# A helical minibinder against a Sutterellaceae cytoplasmic protein

Target sequence, possibly a single domain of the protein: MADLNGLNTEMDAGNLFEEKIVSDRKIGTIRVMTPVKDDGTRDESRKMIFVGEAQIMTHMGALPINFEIPAETLAEAVKGYGAAAKQGVEDTLKKLEDLREQAAHRIVTPGSEGFQVPPAQGGNGSGLVGL

Starting binder, 89 residues: SEEEIQEIIEVAINMMESEDDPETVIRFMKKLIKLSDSIPIEHLERLLPIAERFMDELKDSKDEKNKKYYEILKRQYEELKRLLEERRQ

This is the structural model for those sequences.
């Protein structure tokens, strides 16, 4: 049931996960998301999701970055952590490049594109979560 | 936000500074060069020693893959120098 101001207050019973945090207490964490049904049992029909988080030092302090790790097990996620982090940063840079290109194409002479069209968003594979 | 953009660029440069794989550095460098208008001059300057380090490591390699990496890095290095000259004007 929607509330005032259009906020969605209805949890999606078909998209439930149990989450745990696994850390090496050094480089970062992995959020292990295990699909569950609304009765609390494991949902074997959906894949586990692994999301890494690392703190990267910047001149403004530590910046948390989040990235999905392609894996089916925790052991695979641990092995792929570093590569997934690098891929996530690379994907974010690509998104920035694409957004700048789209903005440049919207600044057109009269008569070339006449109408603004919302840019098509690509899917988010192993990119940074939340960006 | 512009601040978030600057932070991710700094993260990318930090990763490149600790990176040992020239292919990864080349890919990051390519994207950063395309975004150069958004990068402060002091961060753009950080890319020069990264390129120099890998060029020095690959300079005399007999491996054909490493020779290709060297040539790509050399082109990226020269482009970085050109961009910095323009920004310093």
């Amino acid at each position: 049931m929607a509330d005032l101001n259009g906020l969605n207050t209805e949890m999606d019973a078909g998209n439930l996960f149990e989450e745990k945090i696994v850390s090496d207490r050094k480089i970062g964490t992995i959020r292990v998301m295990t699909p569950v049904k609304d009765d609390g049992t494991r949902d074997e029909s959906r894949k586990m999701i692994f999301v890494g988080e690392a703190q990267i030092m910047t001149h403004m302090g530590a910046l948390p970055i989040n990235f999905e790790i392609p894996a089916e097990t925790l052991a695979e996620a641990v092995k792929g952590y570093g590569a997934a982090a690098k891929q996530g940063v690379e994907d974010t840079l690509k998104k920035l490049e694409d957004l700048r290109e789209q903005a440049a194409h919207r600044i057109v002479t009269p008569g070339s594109e006449g109408f603004q069209v919302p840019p098509a968003q690509g899917g988010n594979g192993s990119g940074l979560v939340g960006l | 936000s512009e601040e978030e953009i600057q932070e991710i660029i700094e993260v990318a440069i930090n990763m490149m500074e600790s990176e040992d794989d020239p292919e990864t550095v080349i890919r990051f460098m390519k994207k950063l060069i395309k975004l150069s208008d958004s990068i402060p001059i002091e961060h753009l300057e950080r890319l020069l020693p990264i390129a120099e380090r890998f060029m020095d490591e690959l300079k005399d390699s007999k491996d054909e893959k490493n020779k290709k990496y060297y040539e790509i890095l050399k082109r990226q290095y020269e482009e970085l120098k050109r961009l910095l000259e323009e920004r310093r004007q």

The site comprised a target helix running from Ala85 to Arg100, strand residues including Ile56, Leu63 and Ile65, and a loop containing Thr58, His59 and Met60. Binder helix 1 lay across the loop, the strands and the nonpolar face of the target helix. Binder helix 2 followed that helix, pairing charges with Glu90, Glu97 and Arg100.

All structures and changes in binding described here were predicted and scored by computer, not measured. Each mutant was built on the baseline, the best design up to that point, and compared with it.

## The target loop and Glu90

The first mutant, Glu10Arg with Asn14Ser and Arg27Lys, was far inferior by the score. In the baseline, binder Glu10 had hydrogen-bonded to target His59, including its backbone, while binder Asn14 bonded to the backbone of target Met57 and binder Arg27 paired with target Glu90. The mutant could not be placed reliably. Arginine cannot accept hydrogen bonds as a carboxylate does, which may have mattered, but no substitution was tested alone.

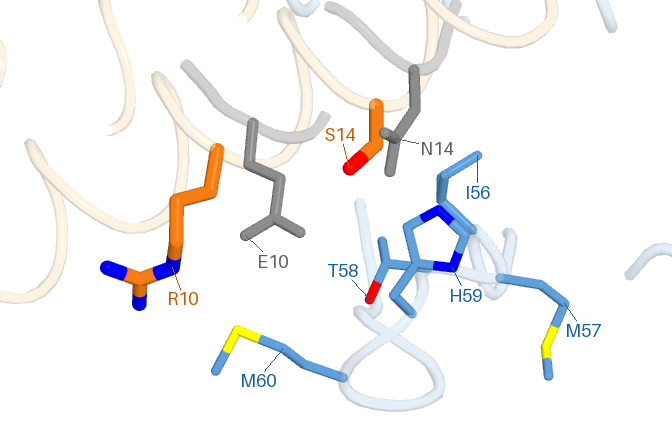
Glu10Arg and Asn14Ser are shown near target Met57, Thr58 and His59, with old side chains gray, new ones orange and target residues blue. Throughout, dashed lines are the polar contacts of just the one model drawn; only those that persist from model to model count as bonds in the text.

Glu10Asp with Arg27Phe also underperformed badly in silico, again without a dependable binding pose. Aspartate kept the charge but had less reach toward target His59, and phenylalanine could not form a salt bridge with target Glu90. Either change might have been responsible.

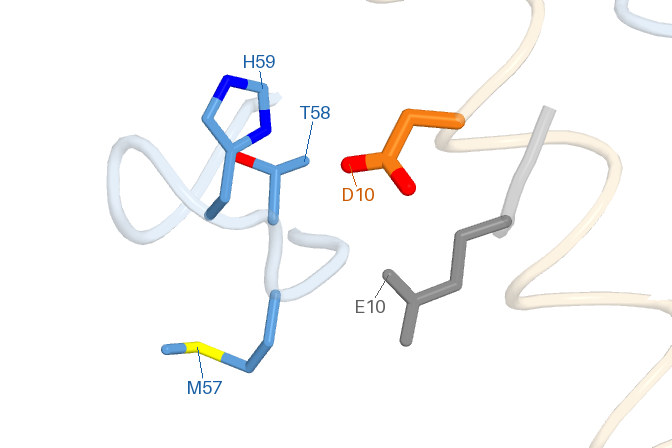
Glu10Asp is shown beside target Met57, Thr58 and His59.

## Helix 2 along the target helix

Lys34Ile with Leu35Val was inferior by the score. Binder Ile34 still touched target Glu97 but offered it no polar partner in place of the lysine, while Val35 kept the leucine's contacts with target Leu96 and Glu97. Both new residues are β-branched and poorer helix formers, another possible cost.

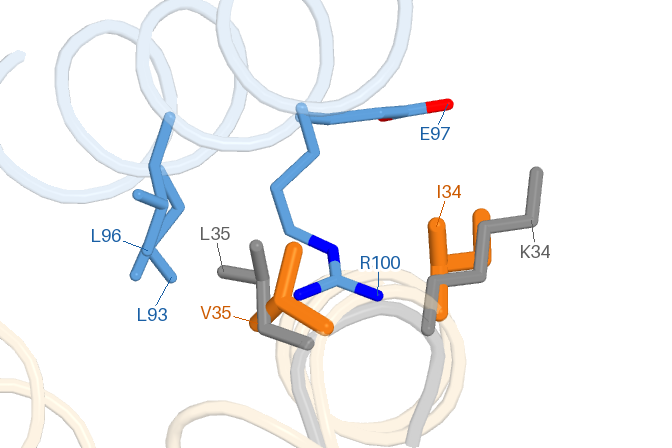
Leu35Val and Lys34Ile are shown with target Leu93, Leu96, Glu97 and Arg100.

Lys31Arg, made alone, outperformed the starting design in silico and became the baseline. The lysine had lain against target Leu93 and Lys94 and formed a salt bridge with Glu90. Arginine kept these contacts and also reached target Glu97, despite sitting near the like charge of Lys94. Elsewhere, binder Glu3 gained contact with target Met60. The longer side chain may have fitted this stretch of helix better, though the gain could not be assigned to charge in particular.

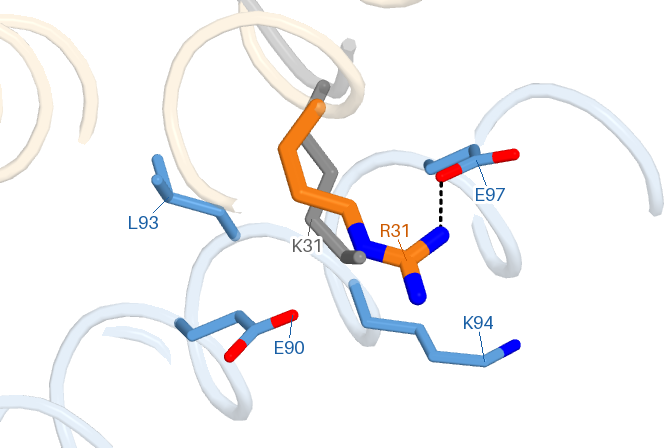
Lys31Arg is shown among target Glu90, Leu93, Lys94 and Glu97.

The mutant combining Arg31Tyr and Leu35Trp underperformed the new baseline. Binder Tyr31 covered the same target residues as arginine, without salt bridges. Trp35 gave up target Leu93 and met Arg100 instead, and binder Leu32 also lost Leu93. The large rings may have kept helix 2 from settling against that leucine.

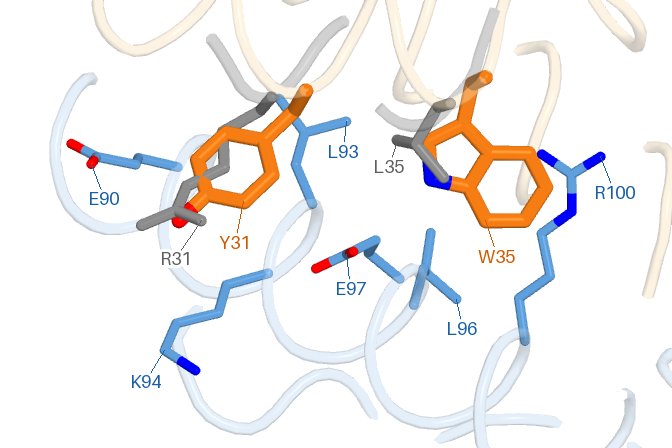
Arg31Tyr and Leu35Trp are shown along the target helix from Glu90 to Arg100.

Ser18Gln, Lys34Asn and Pro49Asp together left the score essentially unchanged, and were not kept. Binder positions 18 and 49 had no persistent target contact before or after. Asn34 replaced the salt bridge to target Glu97 with a hydrogen bond and kept a backbone hydrogen bond to Arg100, while binder Glu3 lost target Met60. A neutral polar group apparently sufficed at position 34.

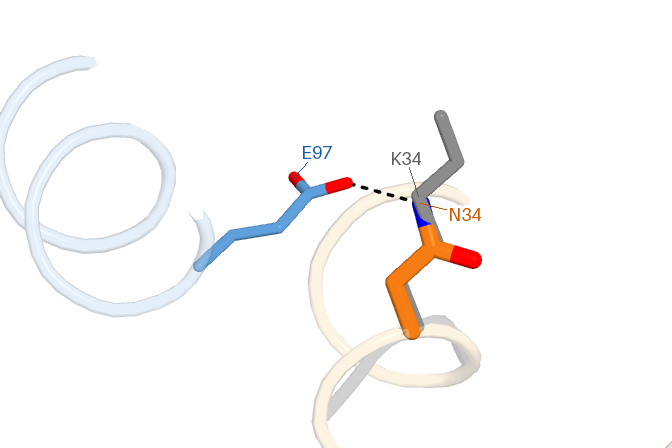
Lys34Asn is shown next to target Glu97.

## The nonpolar face and its surroundings

Val11Trp with Arg31Gln proved far inferior by the score. Binder Val11 had rested on target Ile56 and Leu63; tryptophan kept Ile56 but traded Leu63 for Lys86 and Val89. Gln31 retained target Leu93 and Lys94 without the salt bridges. Although new contacts appeared elsewhere, binder Ile8 lost target Val89 and Thr92, and binder Glu10 lost Thr58, suggesting that the indole had displaced helix 1.

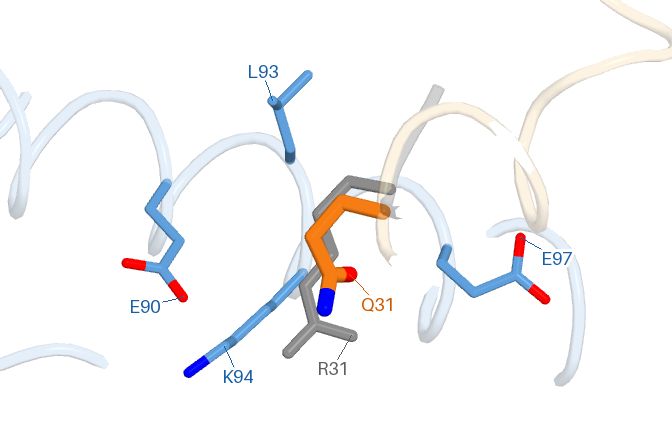
Arg31Gln is shown with target Glu90, Leu93, Lys94 and Glu97.

Glu57Leu, in binder helix 3, scored about level with the baseline and was not retained. Neither side chain made lasting contact with the target, consistent with a position outside the interface.

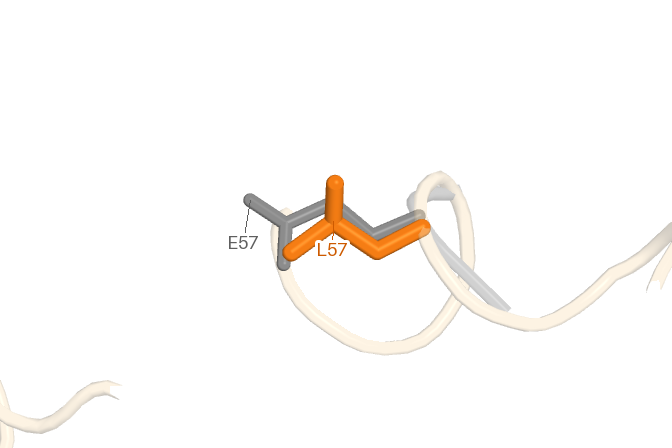
Glu57Leu is shown with no target residue near enough to draw.

Phe28Leu with Asp37Pro underperformed in silico. The ring of binder Phe28 had spanned target Lys86, Val89 and Glu90, whereas leucine reached only Glu90. Pro37 touched target Arg100 but lacked the aspartate's salt bridge, and the bond from binder Asn14 to target Met57 disappeared. Reduced nonpolar cover and a proline near the end of helix 2 were both plausible costs.

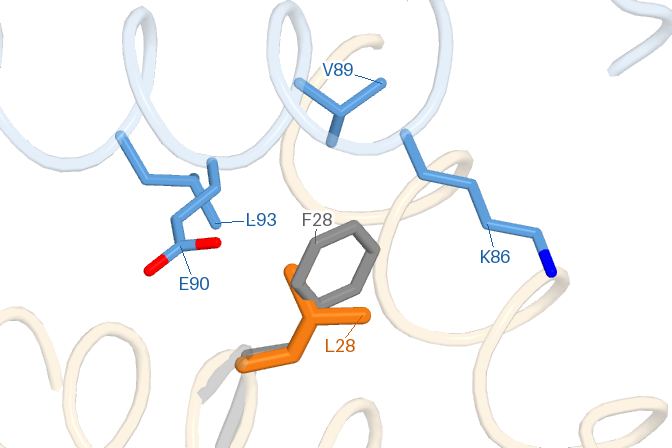
Phe28Leu is shown against target Lys86, Val89, Glu90 and Leu93.

Glu7Asp, Asn14Asp and Leu35Arg gave a mutant that was inferior by a wide margin. The shorter binder Asp7 kept target Leu63 but lost Met60, and Asp14 only grazed Ile56 and Met57, without the hydrogen bond. Arg35 abandoned the leucine's packing on target Leu93, Leu96 and Glu97 and brought positive charge close to Arg100. Lost packing and repulsion probably contributed.

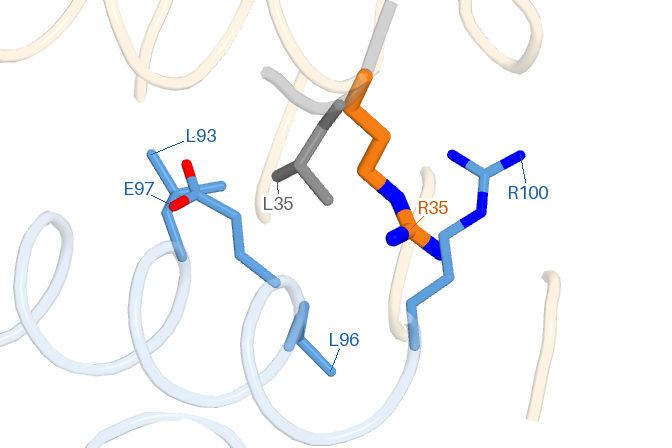
Leu35Arg is shown with target Leu93, Leu96, Glu97 and Arg100.

With Ile8Leu, Asn14His and Phe28Gln, the design underperformed severely in silico. Binder Leu8 added target Leu93 to its contacts with Val89 and Thr92. His14 leaned on target Ile56 and Thr58 instead of bonding to Met57, and binder residues 3 and 7 lost Met60. Gln28 merely brushed target Leu93, so removal of the aromatic cover over Val89 was one likely cause.

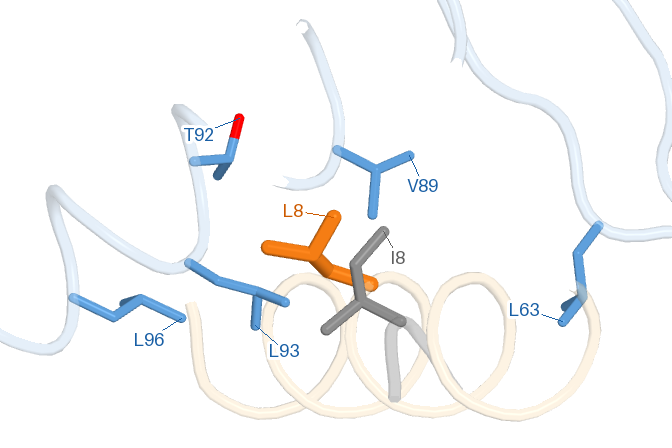
Ile8Leu is shown among target Leu63, Val89, Thr92, Leu93 and Leu96.

Glu7Leu, Val11Leu and Leu35Phe together were also far inferior by the score. Binder Leu7 added contact with target Thr58, while Leu11 kept Ile56 and exchanged Leu63 for Ile65 and Val89. Phe35, like tryptophan before it, traded target Leu93 for Arg100, and binder Asn14 lost its bond to Met57. Extra bulk at positions 11 and 35 may have disturbed the fit, though the contacts did not explain so large a drop.

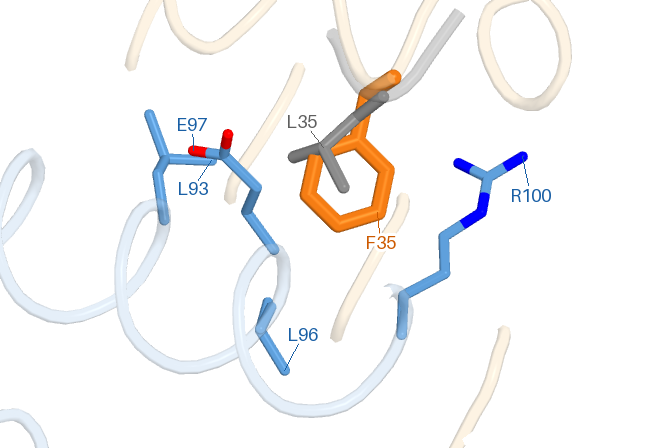
Leu35Phe is shown beside target Leu93, Leu96, Glu97 and Arg100.

Arg31Leu alone performed on a par with the baseline, and arginine stayed. Leucine kept the packing on target Leu93 and Lys94, shedding both the salt bridges and the like-charge approach to Lys94. The salt bridges were therefore dispensable in the model. Nonpolar packing and relief of repulsion may have made up for them.

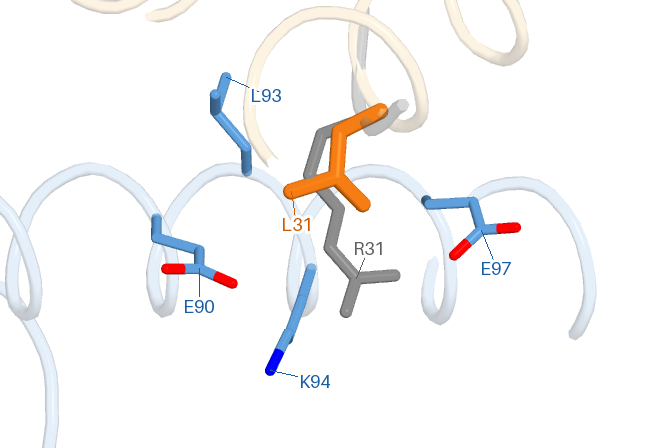
Arg31Leu is shown with target Glu90, Leu93, Lys94 and Glu97.

## Helix 1 and the adjoining helix 2 positions

Glu10Leu with Val11Met underperformed in silico. Binder Leu10 still lay against target Thr58 and His59 but could not hydrogen-bond to them. Met11 extended the valine's contacts to target Ile65 and Val89, while binder Ile8 lost Val89. The added nonpolar contact evidently did not offset the lost bonding or possible crowding.

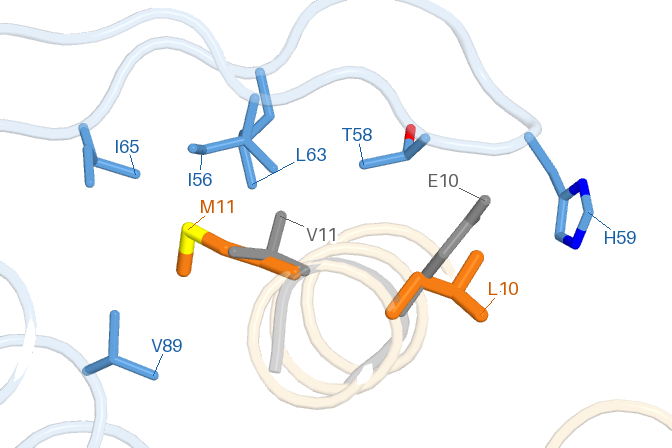
Val11Met and Glu10Leu are shown with target Ile56, Thr58, His59, Leu63, Ile65 and Val89.

The mutant carrying Glu3Asp, Glu4Pro and Ala12Lys was far inferior by the score and had no trustworthy pose. In the baseline, binder Glu3 had touched target Met60, Glu4 had no regular partner, and Ala12 lightly met target Val89 and Leu93. A long, charged lysine might have clashed with that nonpolar surface, and proline might have disturbed the start of helix 1.

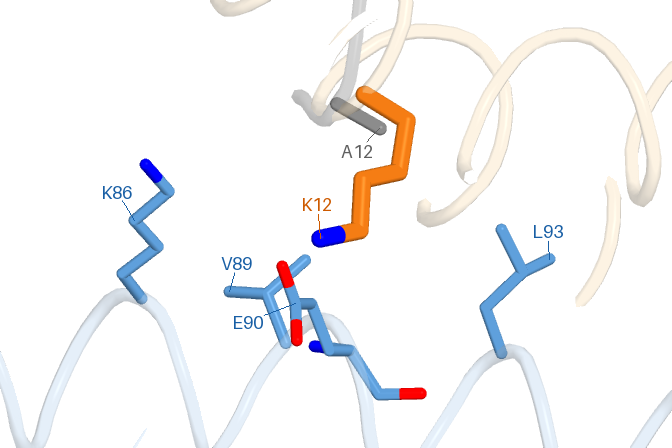
Ala12Lys is shown facing target Lys86, Val89, Glu90 and Leu93.

Glu7Met, Ile8Phe and Lys34Asn together were superior by the score, and this mutant became the baseline. Binder Met7 kept target Met60 and Leu63 and added Thr58. Phe8 retained target Thr92 but turned from Val89 toward Leu63 and Ile65. Asn34 hydrogen-bonded to target Glu97 in place of the salt bridge, without the backbone bond to Arg100. Binder Gln6 gained target Met60, while Asn14 lost its bond to Met57. Since Lys34Asn had appeared in a neutral mutant, fuller cover of the nonpolar strands seemed the likelier explanation, although no substitution was isolated.

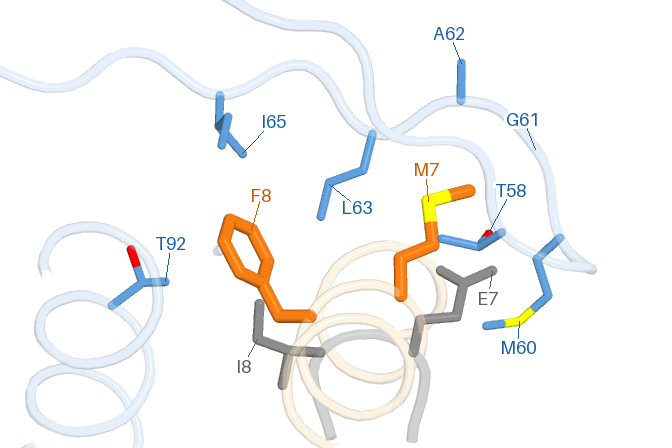
Ile8Phe and Glu7Met are shown against target Thr58, Met60, Leu63, Ile65 and Thr92.

Ala12Leu with Arg27Asn and Arg31Pro underperformed that baseline heavily, and the binder's placement became uncertain. The substitutions removed the arginines that had paired with target Glu90 and Glu97 and enlarged binder residue 12 beside target Val89 and Leu93. As leucine had been tolerated at position 31, distortion of helix 2 by proline was a more plausible cause than loss of charge there.

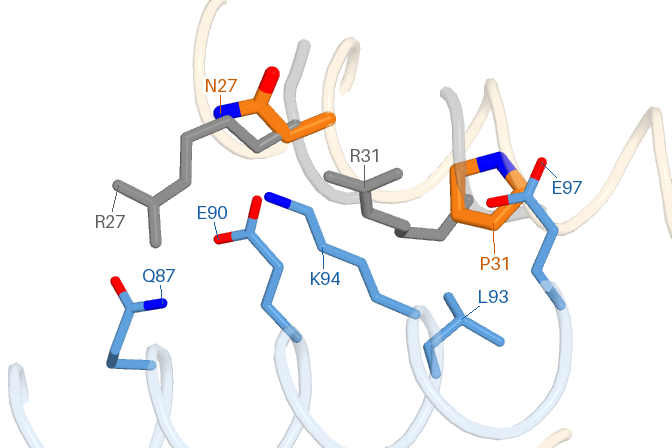
Arg31Pro and Arg27Asn are shown with target Gln87, Glu90, Leu93, Lys94 and Glu97.

Glu4Ala with Leu32Ala outperformed the baseline in silico and was adopted. Binder Glu4 had only skimmed target Leu131, whereas alanine sat against Leu96. Ala32 gave up the leucine's contact with target Leu93, which binder Phe8 and Ile9 now reached, and Phe8 also gained Val89. Meanwhile, binder Met7 lost target Thr58, Val11 lost Leu63, and Leu35 lost Leu96. The smaller side chains may have let helix 1 settle closer to the target helix.

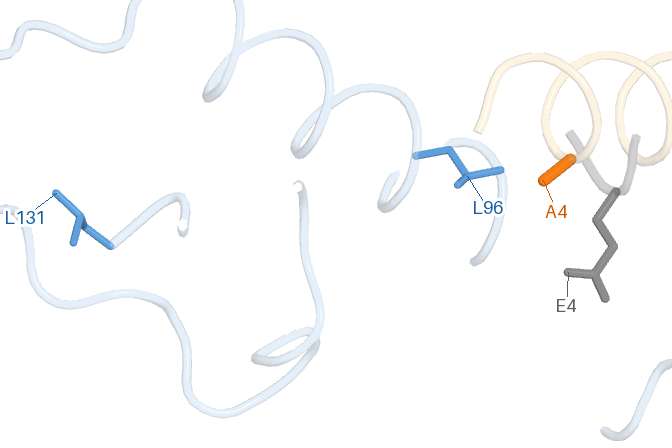
Glu4Ala is shown with target Leu96 and Leu131.

## The assembled interface

The best design carried Glu4Ala, Glu7Met, Ile8Phe, Lys31Arg, Leu32Ala and Lys34Asn. It was far superior to the starting binder by the score, and its interface was predicted with confidence.

Its sequence was: SEEAIQMFIEVAINMMESEDDPETVIRFMKRAINLSDSIPIEHLERLLPIAERFMDELKDSKDEKNKKYYEILKRQYEELKRLLEERRQ

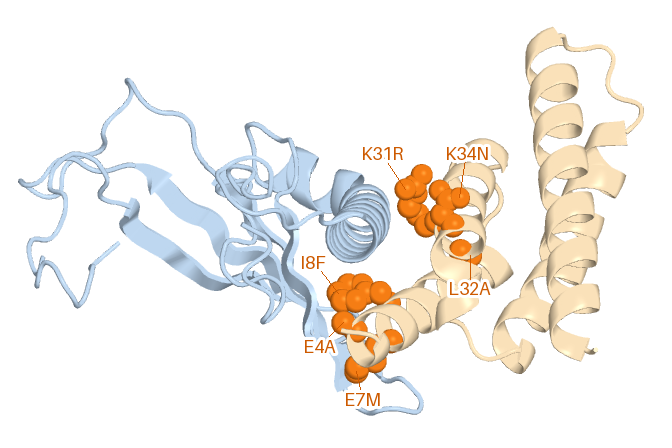
The whole final complex is shown with the target pale blue, the binder pale orange and side chains differing from the start as orange spheres.

The predictions favored a close nonpolar fit over target Leu63, Ile65, Val89, Thr92, Leu93 and Leu96. On the binder, this meant aromatic rings at positions 8 and 28, methionine at 7, moderate aliphatic side chains at Val11 and Leu35, and small residues at 4, 12 and 32. Around that patch, they favored keeping binder Glu10 for hydrogen bonding to target His59 and Arg27 for pairing with Glu90. Binder position 31 accepted arginine or leucine against target Leu93 and Lys94, and asparagine at 34 was partner enough for Glu97.

The features to avoid, inferred from mutants with several substitutions, were added bulk at binder positions 11, 12 and 35, loss of the ring at 28, replacement of Glu10 or Arg27, positive charge at 35 beside target Arg100, and proline in the contacting helices.